# Reading an antibody interface with MsrA, one substitution at a time

The starting design is an antibody Fv that sits against a helix and the following loop near the C-terminus of peptide methionine sulfoxide reductase MsrA. Nobody has measured binding here: every structure and outcome is a computed prediction.

Target: MDYQIAIFAAGCFWGIEAQFRKLKGVISTRVGYTGGNFPNPTYKDVCSHKTGHAEAVEVTFDPTIISYTDLIEIFWDIHDPTTLNRQGLDIGSQYRSAIFYLNEEQKKAAHNSRKRVEESKKYRNPIVTEIVPASEFWQAEEYHQQYLEKKRGRFSPSCNFI

Starting design: VH: QVHLQQSGAELMKPGASVKISCKATGYTLGDYVLEWVKQRPGHGLEWLGEIFSAAGEIHYNEKFKGKATFTTDTSSNTAYMQLSSLTSEDSAVYYCSRNQDGVPFAYWGQGTSVTVSS VL: DIVMTQATPSIPVTPGESVSISCRSNKSLYDSLLGQLLYWFLQRPGQSPRLLIFRASNRFSGVPDRFSGSGSGTAFTLRISRVEAADVGIYFCLQPLEDPVTFGAGTKLELK

Computed backbone of the complex, before any changes:
């Protein structure tokens, strides 16, 4: 079985993980921190806004059921990709929109998809999503994994209540 | 290997309190949601509530507020449920149960029988 | 409270038959983020409940493929093909969409 991995940042990773987990062909997920240089980050470290990490979801998927391009289309639909270093009420670089590609095929697919969305005029403001190479993915504390499923929809509307 | 080991059967007098334990092995108890469920013959299954101790969250079924109290002990990796002011209606089998990969009620303890004599 | 109804309290079966067990709720169990929040369990005599199906149609690890779930919204079905003697017990549905979590009263599967 040749599963593939995709990594996305689209704001608070609690809701983003839930959105990907309901898709047919998604085998597993984990939430974590990536895109910065700070090693062994904790949630508290990331919330300090000093680590450079984004909150991200790692998606393991079966490409015979759901394609990387399909996952990117979901990525656009589940957040606002036009707000620099924030997502709604969640302010900070950890809530930035980003696609972390693992190979050239993913890089090309991500850039093509962003161009298609820009040309479609779906958004009034410019897309600010970063498309960058994947780096070390630091798994977040187990408490954060599948958080909305653990809470059964008893929402916190934001990851940030500092 | 996730395992939930519950304490043994309890024979209690009316008006007393009892504390049932649920010891977790193979994982850190507080990182997961633990459910408590009551089963009486003829009354089916009833949810007592849940505890997500790393999040500092406890949710009780309103019907059992004041009857059941949930706690955890991190050092022993054990959850507890205390039943107060016991009556014959509290005679039941009580289960603890944990989620797995976002799926609630995935693993169950073996159950603890509580019998309240008249 | 969400009321879970299993209209059939008992179903007699012969090994090798197929059987369907119904569960209805008085409110949609669909959550836009989490899917169809309906779960099926088997409890054999003297044992703890065992999870069979999660989110209406997904088999839990170790559950044979002769068990399948279907349905959406307020109406759900558990299907058991080629029933075995070990399949006897009480089957119940559960919703965790809203507090309190509620259970169906159960459907007992018995050998003829």
């Amino acid at each position: 079985m040749d599963y593939q991995i995709a990594i996305f940042a689209a704001g608070c990773f609690w809701g983003i993980e839930a959105q990907f987990r309901k898709l047919k062909g998604v085998i597993s997920t984990r939430v974590g921190y990536t895109g910065g240089n700070f090693p062994n980050p904790t949630y508290k470290d990331v919330c300090s806004h000093k680590t450079g990490h984004a909150e991200a979801v790692e998606v393991t998927f079966d490409p015979t059921i759901i394609s990387y391009t399909d996952l990117i289309e979901i990525f656009w639909d589940i957040h606002d990709p036009t707000t620099l270093n924030r997502q709604g009420l969640d302010i900070g670089s950890q809530y930035r929109s980003a696609i972390f590609y693992l190979n050239e095929e993913q890089k090309k697919a991500a850039h093509n998809s962003r161009k298609r969305v820009e040309e479609s005029k779906k958004y009034r403001n410019p897309i600010v999503t970063e498309i960058v190479p994947a780096s070390e993915f630091w798994q977040a504390e187990e408490y954060h994994q599948q958080y909305l499923e653990k809470k059964r929809g008893r929402f916190s509307p934001s990851c940030n209540f500092i | 290997q996730v395992h939930l080991q519950q304490s043994g059967a309890e024979l209690m007098k009316p008006g007393a309190s009892v504390k049932i334990s649920c010891k977790a092995t193979g994982y850190t108890l507080g990182d997961y949601v633990l459910e408590w469920v009551k089963q009486r013959p003829g009354h089916g299954l009833e949810w007592l509530g849940e505890i997500f101790s790393a999040a500092g969250e406890i949710h009780y079924n309103e019907k059992f507020k004041g009857k059941a109290t949930f706690t955890t002990d991190t050092s022993s990796n054990t959850a507890y449920m205390q039943l107060s002011s016991l009556t014959s209606e509290d005679s039941a089998v009580y289960y603890c149960s944990r989620n797995q990969d976002g799926v609630p009620f995935a693993y169950w303890g073996q159950g603890t029988s509580v019998t309240v004599s008249s | 409270d969400i009321v879970m109804t299993q209209a059939t309290p008992s179903i007699p079966v012969t090994p090798g038959e197929s059987v369907s067990i119904s569960c209805r709720s008085n409110k949609s169990l669909y959550d836009s983020l989490l899917g169809q929040l309906l779960y099926w369990f088997l409890q054999r005599p003297g044992q703890s409940p065992r999870l069979l199906i999660f989110r209406a149609s997904n088999r839990f690890s170790g559950v044979p493929d002769r068990f399948s779930g279907s349905g959406s919204g307020t109406a759900f079905t558990l299907r058991i093909s080629r029933v075995e003697a070990a399949d006897v017990g009480i089957y119940f549905c559960l919703q965790p969409l809203e507090d309190p979590v509620t259970f169906g009263a159960g459907t007992k599967l018995e050998l003829k």

H: and L: mark the binder's heavy and light chains, and target residues have no prefix. Numbering is sequential along each chain, with no antibody scheme applied.

In CDR-H2, H:F52, H:A54 and H:A55 gather around Y143, while H:E57 pairs with K151. CDR-H1 meets E142 and K150, and L:L33 and L:L34 cover L148, E149 and R152. Both H:E50 and L:D99 form salt bridges with R152 and R154.

## Step 1: H:F52->L

H:F52 lies against Y143 and K150. If leucine is engineered in here, the target is predicted to find the binder a far looser partner. No reliable pose emerges, so I can only infer that the broad aromatic face matters. Phenylalanine stays.

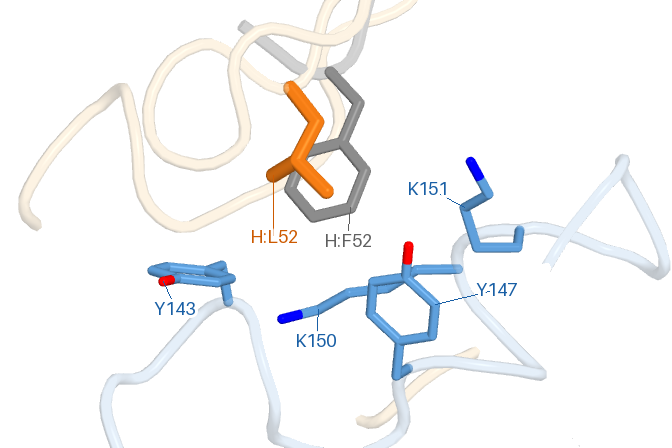
H:F52->L, with the old side chain gray, the new one orange, and target residues Y143, Y147, K150 and K151 blue. Throughout, dashed lines are the polar contacts of just the one model drawn; some don't hold up in repeat predictions, and the text doesn't count them.

## Step 2: H:A55->S

The methyl group of H:A55 touches Y143. My guess from the prediction is that serine greatly weakens binding. The variant cannot be placed with confidence; perhaps a hydroxyl is costly to bury against the ring. Alanine stays.

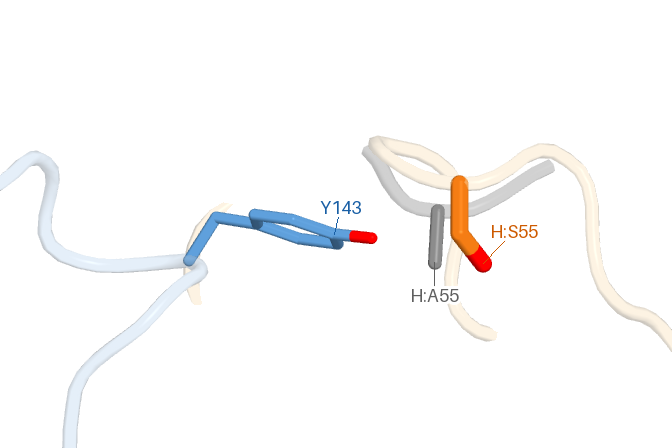
H:A55->S beside Y143, overlaid on the earlier design's pose.

## Step 3: H:Q100->E

H:Q100, in CDR-H3, makes no lasting contact with the target. Predicted binding after the change to glutamate: improved, tentatively. We carry it forward.

Glutamate has no steady target partner either, but other contacts shift. H:E57 gains a hydrogen bond to Y147, H:N99 gains one to the K150 backbone, and H:Y32 moves its packing from E142 to K150. H:F52 leaves K150, and H:H59 leaves R154. The benefit seems indirect, possibly through loop shape or attraction to this basic patch.

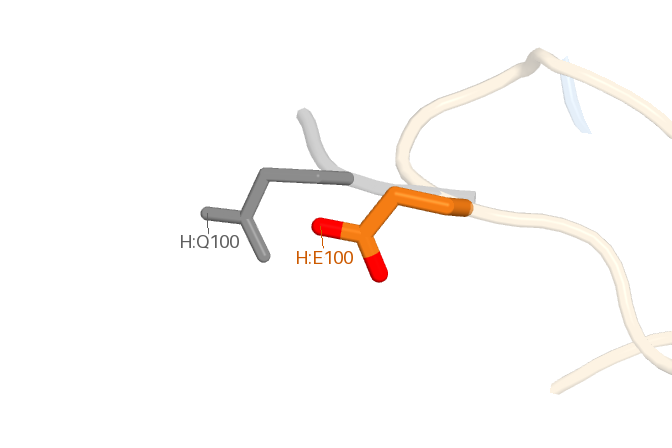
H:Q100->E, with no target residue near enough to draw.

## Step 4: H:A54->W

H:A54 also rests on Y143. With tryptophan built in, the target is expected to find a much looser partner than the best design so far. No dependable pose results, and the likely trouble is too little room for an indole. Alanine remains.

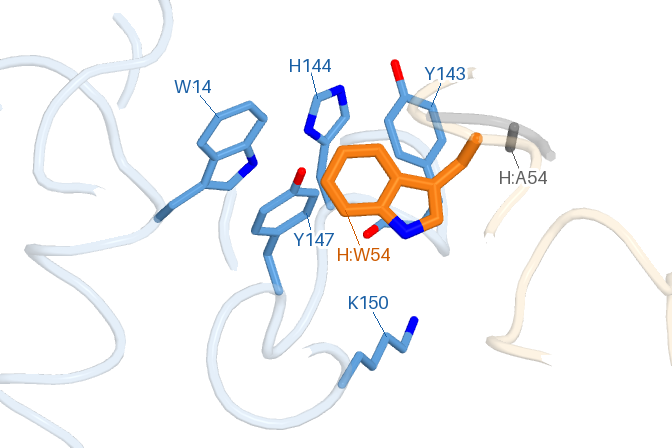
H:A54->W overlaid on the earlier pose, with W14, Y143, H144, Y147 and K150.

## Step 5: H:V33->Q

H:V33, in CDR-H1, now only grazes K150. My expectation is that glutamine weakens binding, so valine stays. The longer side chain reaches K151, a contact that does not itself explain the loss. Partly burying an amide may cost more than it returns.

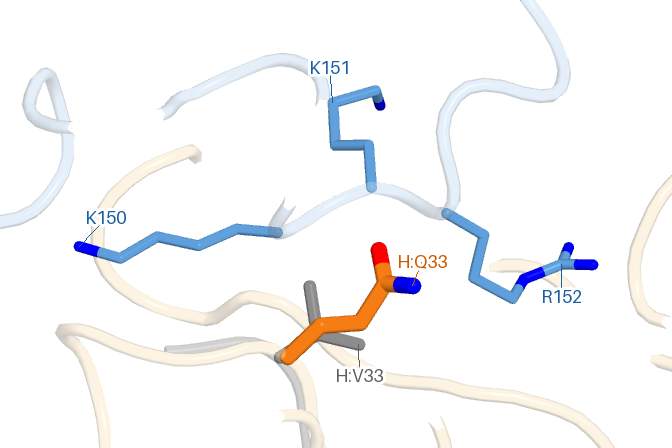
H:V33->Q with K150, K151 and R152.

## Step 6: H:E57->F

H:E57 hydrogen-bonds to Y147 and lies along K151, forming a salt bridge. Computed binding after phenylalanine replaces it: sharply reduced, tentatively. There is no trustworthy pose to inspect, but a phenyl ring can supply neither polar interaction, which probably accounts for the drop. Glutamate stays.

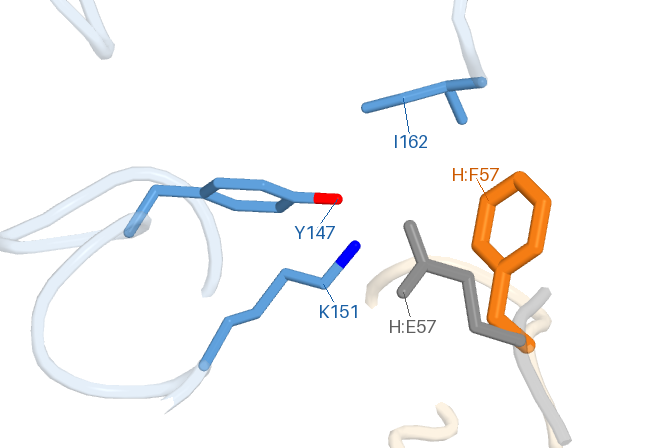
H:E57->F superimposed on the earlier pose, with Y147, K151 and I162.

## Step 7: H:P104->S

H:P104, in CDR-H3, presses against R152. If serine is engineered in, the target is predicted to find the binder a tighter partner. This joins H:Q100->E in the best design so far.

Serine only brushes R152. However, H:G102 gains a backbone-to-backbone hydrogen bond with E149 and H:D101 reaches K150, while H:Y32 loses its hydrogen bond to E142. A small residue free of proline's ring may let the loop settle against the helix.

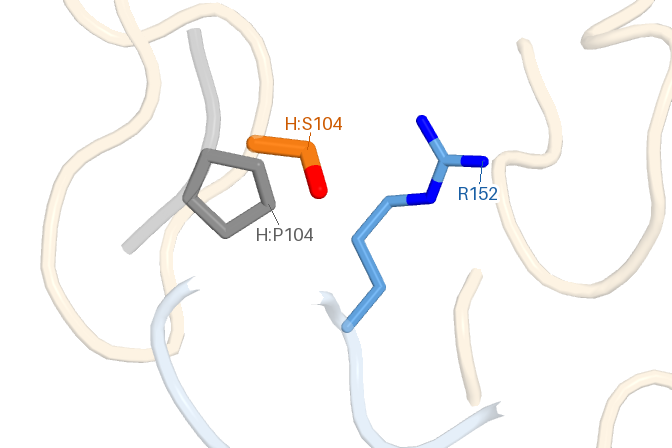
H:P104->S beside R152.

## Step 8: H:D101->S

H:D101, in the same loop, contacts Q146 and K150. My guess, on the modelling, is that serine strengthens binding, and it too is carried forward.

Serine keeps only the Q146 contact. Elsewhere, H:Y32 recovers its hydrogen bond to E142 and L:L33 reaches A18. Removing a negative charge near E149 may ease repulsion, although smaller size could also help.

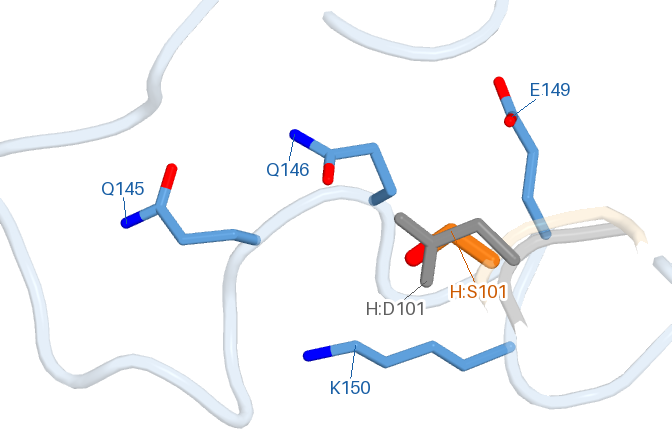
H:D101->S with Q145, Q146, E149 and K150.

## Step 9: H:F52->V

H:F52 now nestles among Y143, Y147 and K151. Predicted binding after the change to valine: greatly reduced, tentatively. No convincing pose is found. A short, branched side chain presumably cannot span those three residues, and the ring stays.

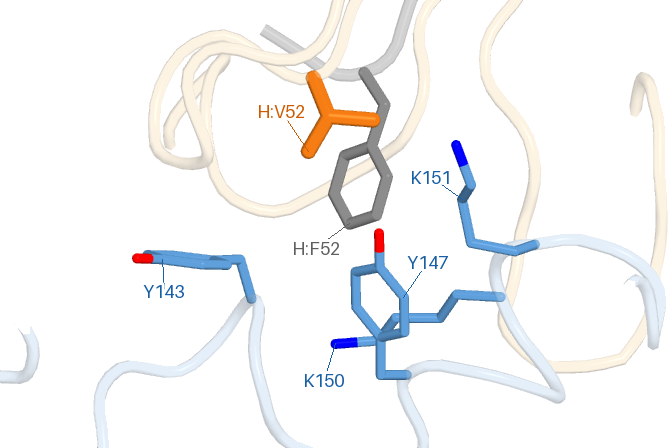
H:F52->V with Y143, Y147, K150 and K151.

## Step 10: H:V33->P

H:V33 still makes only glancing contact with K150. If proline takes its place, the target is expected to find an essentially unchanged partner. Proline sits more fully against K150, suggesting that either compact nonpolar residue serves. The best design so far keeps valine.

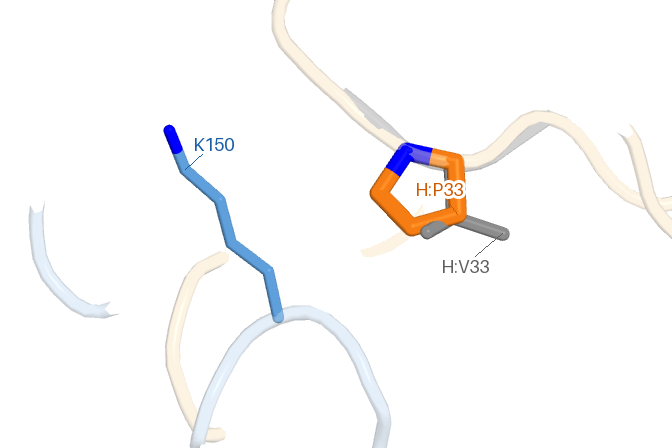
H:V33->P beside K150.

## Step 11: H:G102->F

The backbone of H:G102 hydrogen-bonds to that of E149. My reading of the prediction is that phenylalanine weakens binding. The ring leans on E149, but the hydrogen bond is gone. Glycine probably permits a close approach that a bulky residue prevents, and it stays.

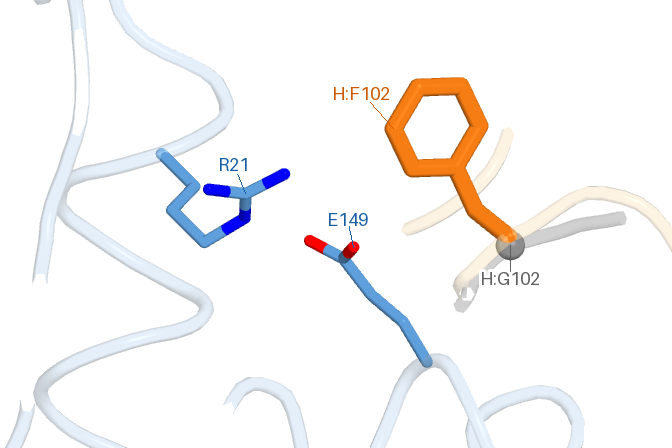
H:G102->F with R21 and E149.

## Step 12: H:F52->L

This substitution returns with the altered CDR-H3 in place and H:F52 touching Y143, Y147 and K151. Modelled binding with leucine: much reduced, tentatively.

Leucine holds only Y147, and H:E57 also stops packing against K151. The ring appears both to bridge the tyrosines and to support its neighbour's contact. Phenylalanine is retained.

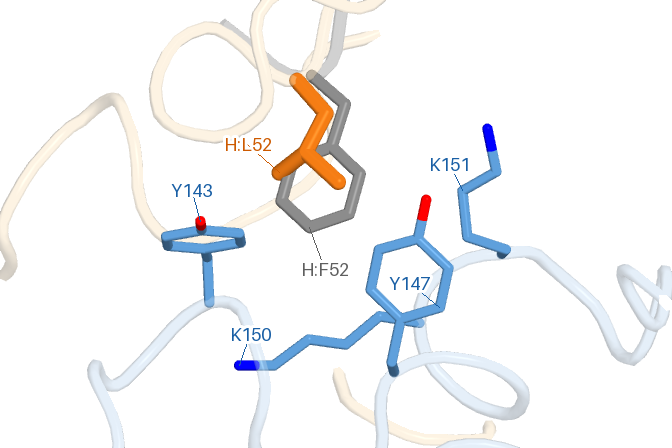
H:F52->L among Y143, Y147, K150 and K151.

## Step 13: H:S104->L

H:S104 lightly touches R152. If leucine is built in, the target is predicted to find a looser partner. Leucine makes fuller contact with R152, but a salt bridge between H:E35 and that arginine disappears. The added bulk seems to disturb a more valuable charge pair, so serine stays.

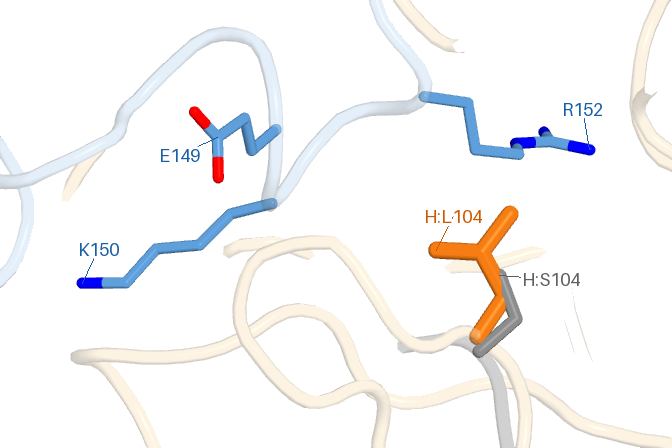
H:S104->L with E149, K150 and R152.

## Step 14: L:L34->R

L:L34, in CDR-L1, lies across E149 and R152. My guess from the computation is that arginine weakens binding.

Arginine hydrogen-bonds to the R152 backbone and touches R152 and G153, while H:H59 regains R154. The E149 contact is lost, and a positive charge beside the target's arginines may be unfavorable. Leucine stays.

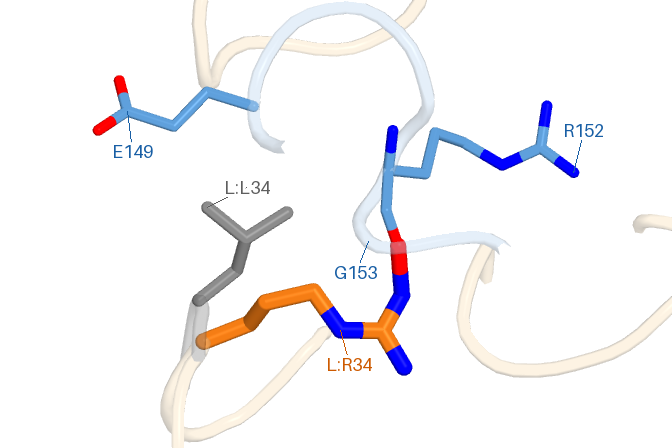
L:L34->R with E149, R152 and G153.

## Step 15: L:P96->S

L:P96, in CDR-L3, rests against R152 and hydrogen-bonds to it through its own backbone. Predicted binding after the change to serine: about unchanged, tentatively.

Both contacts survive, plausibly because they depend little on the ring. H:H59 adds packing and a hydrogen bond with R154, to no evident benefit. Proline is kept.

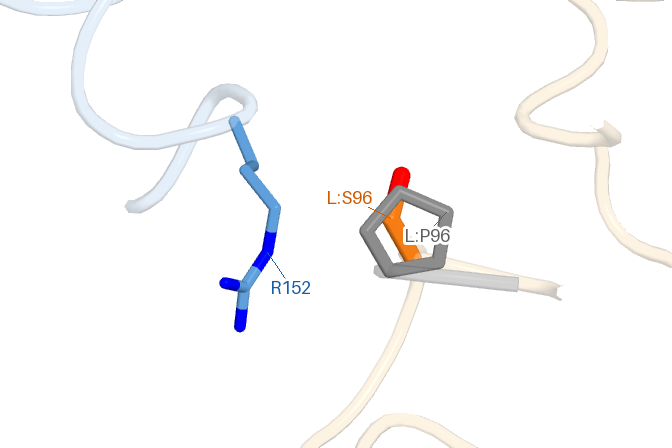
L:P96->S beside R152.

## What this target wants from a binder

The best design overall comes from step 8 and carries H:Q100->E, H:D101->S and H:P104->S, all in CDR-H3. It is predicted to bind far better than the start, with a confidently modelled interface.

Final design: VH: QVHLQQSGAELMKPGASVKISCKATGYTLGDYVLEWVKQRPGHGLEWLGEIFSAAGEIHYNEKFKGKATFTTDTSSNTAYMQLSSLTSEDSAVYYCSRNESGVSFAYWGQGTSVTVSS VL: DIVMTQATPSIPVTPGESVSISCRSNKSLYDSLLGQLLYWFLQRPGQSPRLLIFRASNRFSGVPDRFSGSGSGTAFTLRISRVEAADVGIYFCLQPLEDPVTFGAGTKLELK

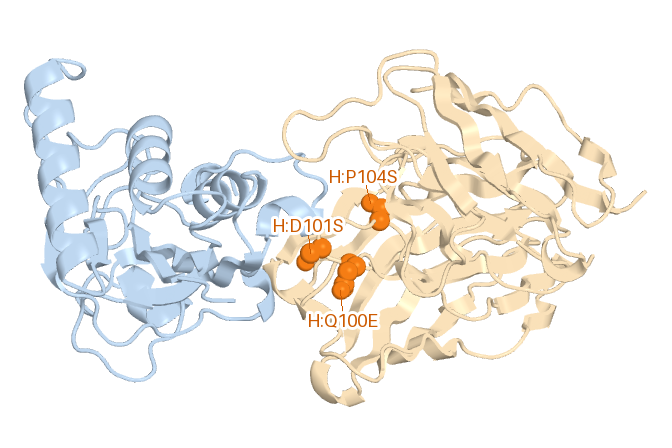
The final complex, with the target pale blue, the binder pale orange, and side chains that differ from the start as orange spheres.

Around Y143, Y147 and K151, the predictions favor an aromatic ring at H:F52, small nonpolar residues at H:A54 and H:A55, and a carboxylate at H:E57. Every substitution tried in this group carries a large predicted cost.

In the favored design, H:E50 and L:D99 pair with R152 and R154, and H:E35 joins them at R152, though no step varies these acids. Nearby, the predictions prefer nonpolar L:L34 to arginine. In CDR-H3 they favor acidic H:E100, small polar H:S101 and H:S104, and H:G102 with its backbone against E149. There is some latitude for proline at H:V33 and serine at L:P96.

The predictions argue against trading the H:F52 ring for an aliphatic side chain, removing the H:E57 carboxylate, adding polarity at H:V33 or H:A55, and adding bulk at H:A54, H:G102 or H:S104. They also disfavor extra packing that comes at the price of a backbone hydrogen bond or a salt bridge.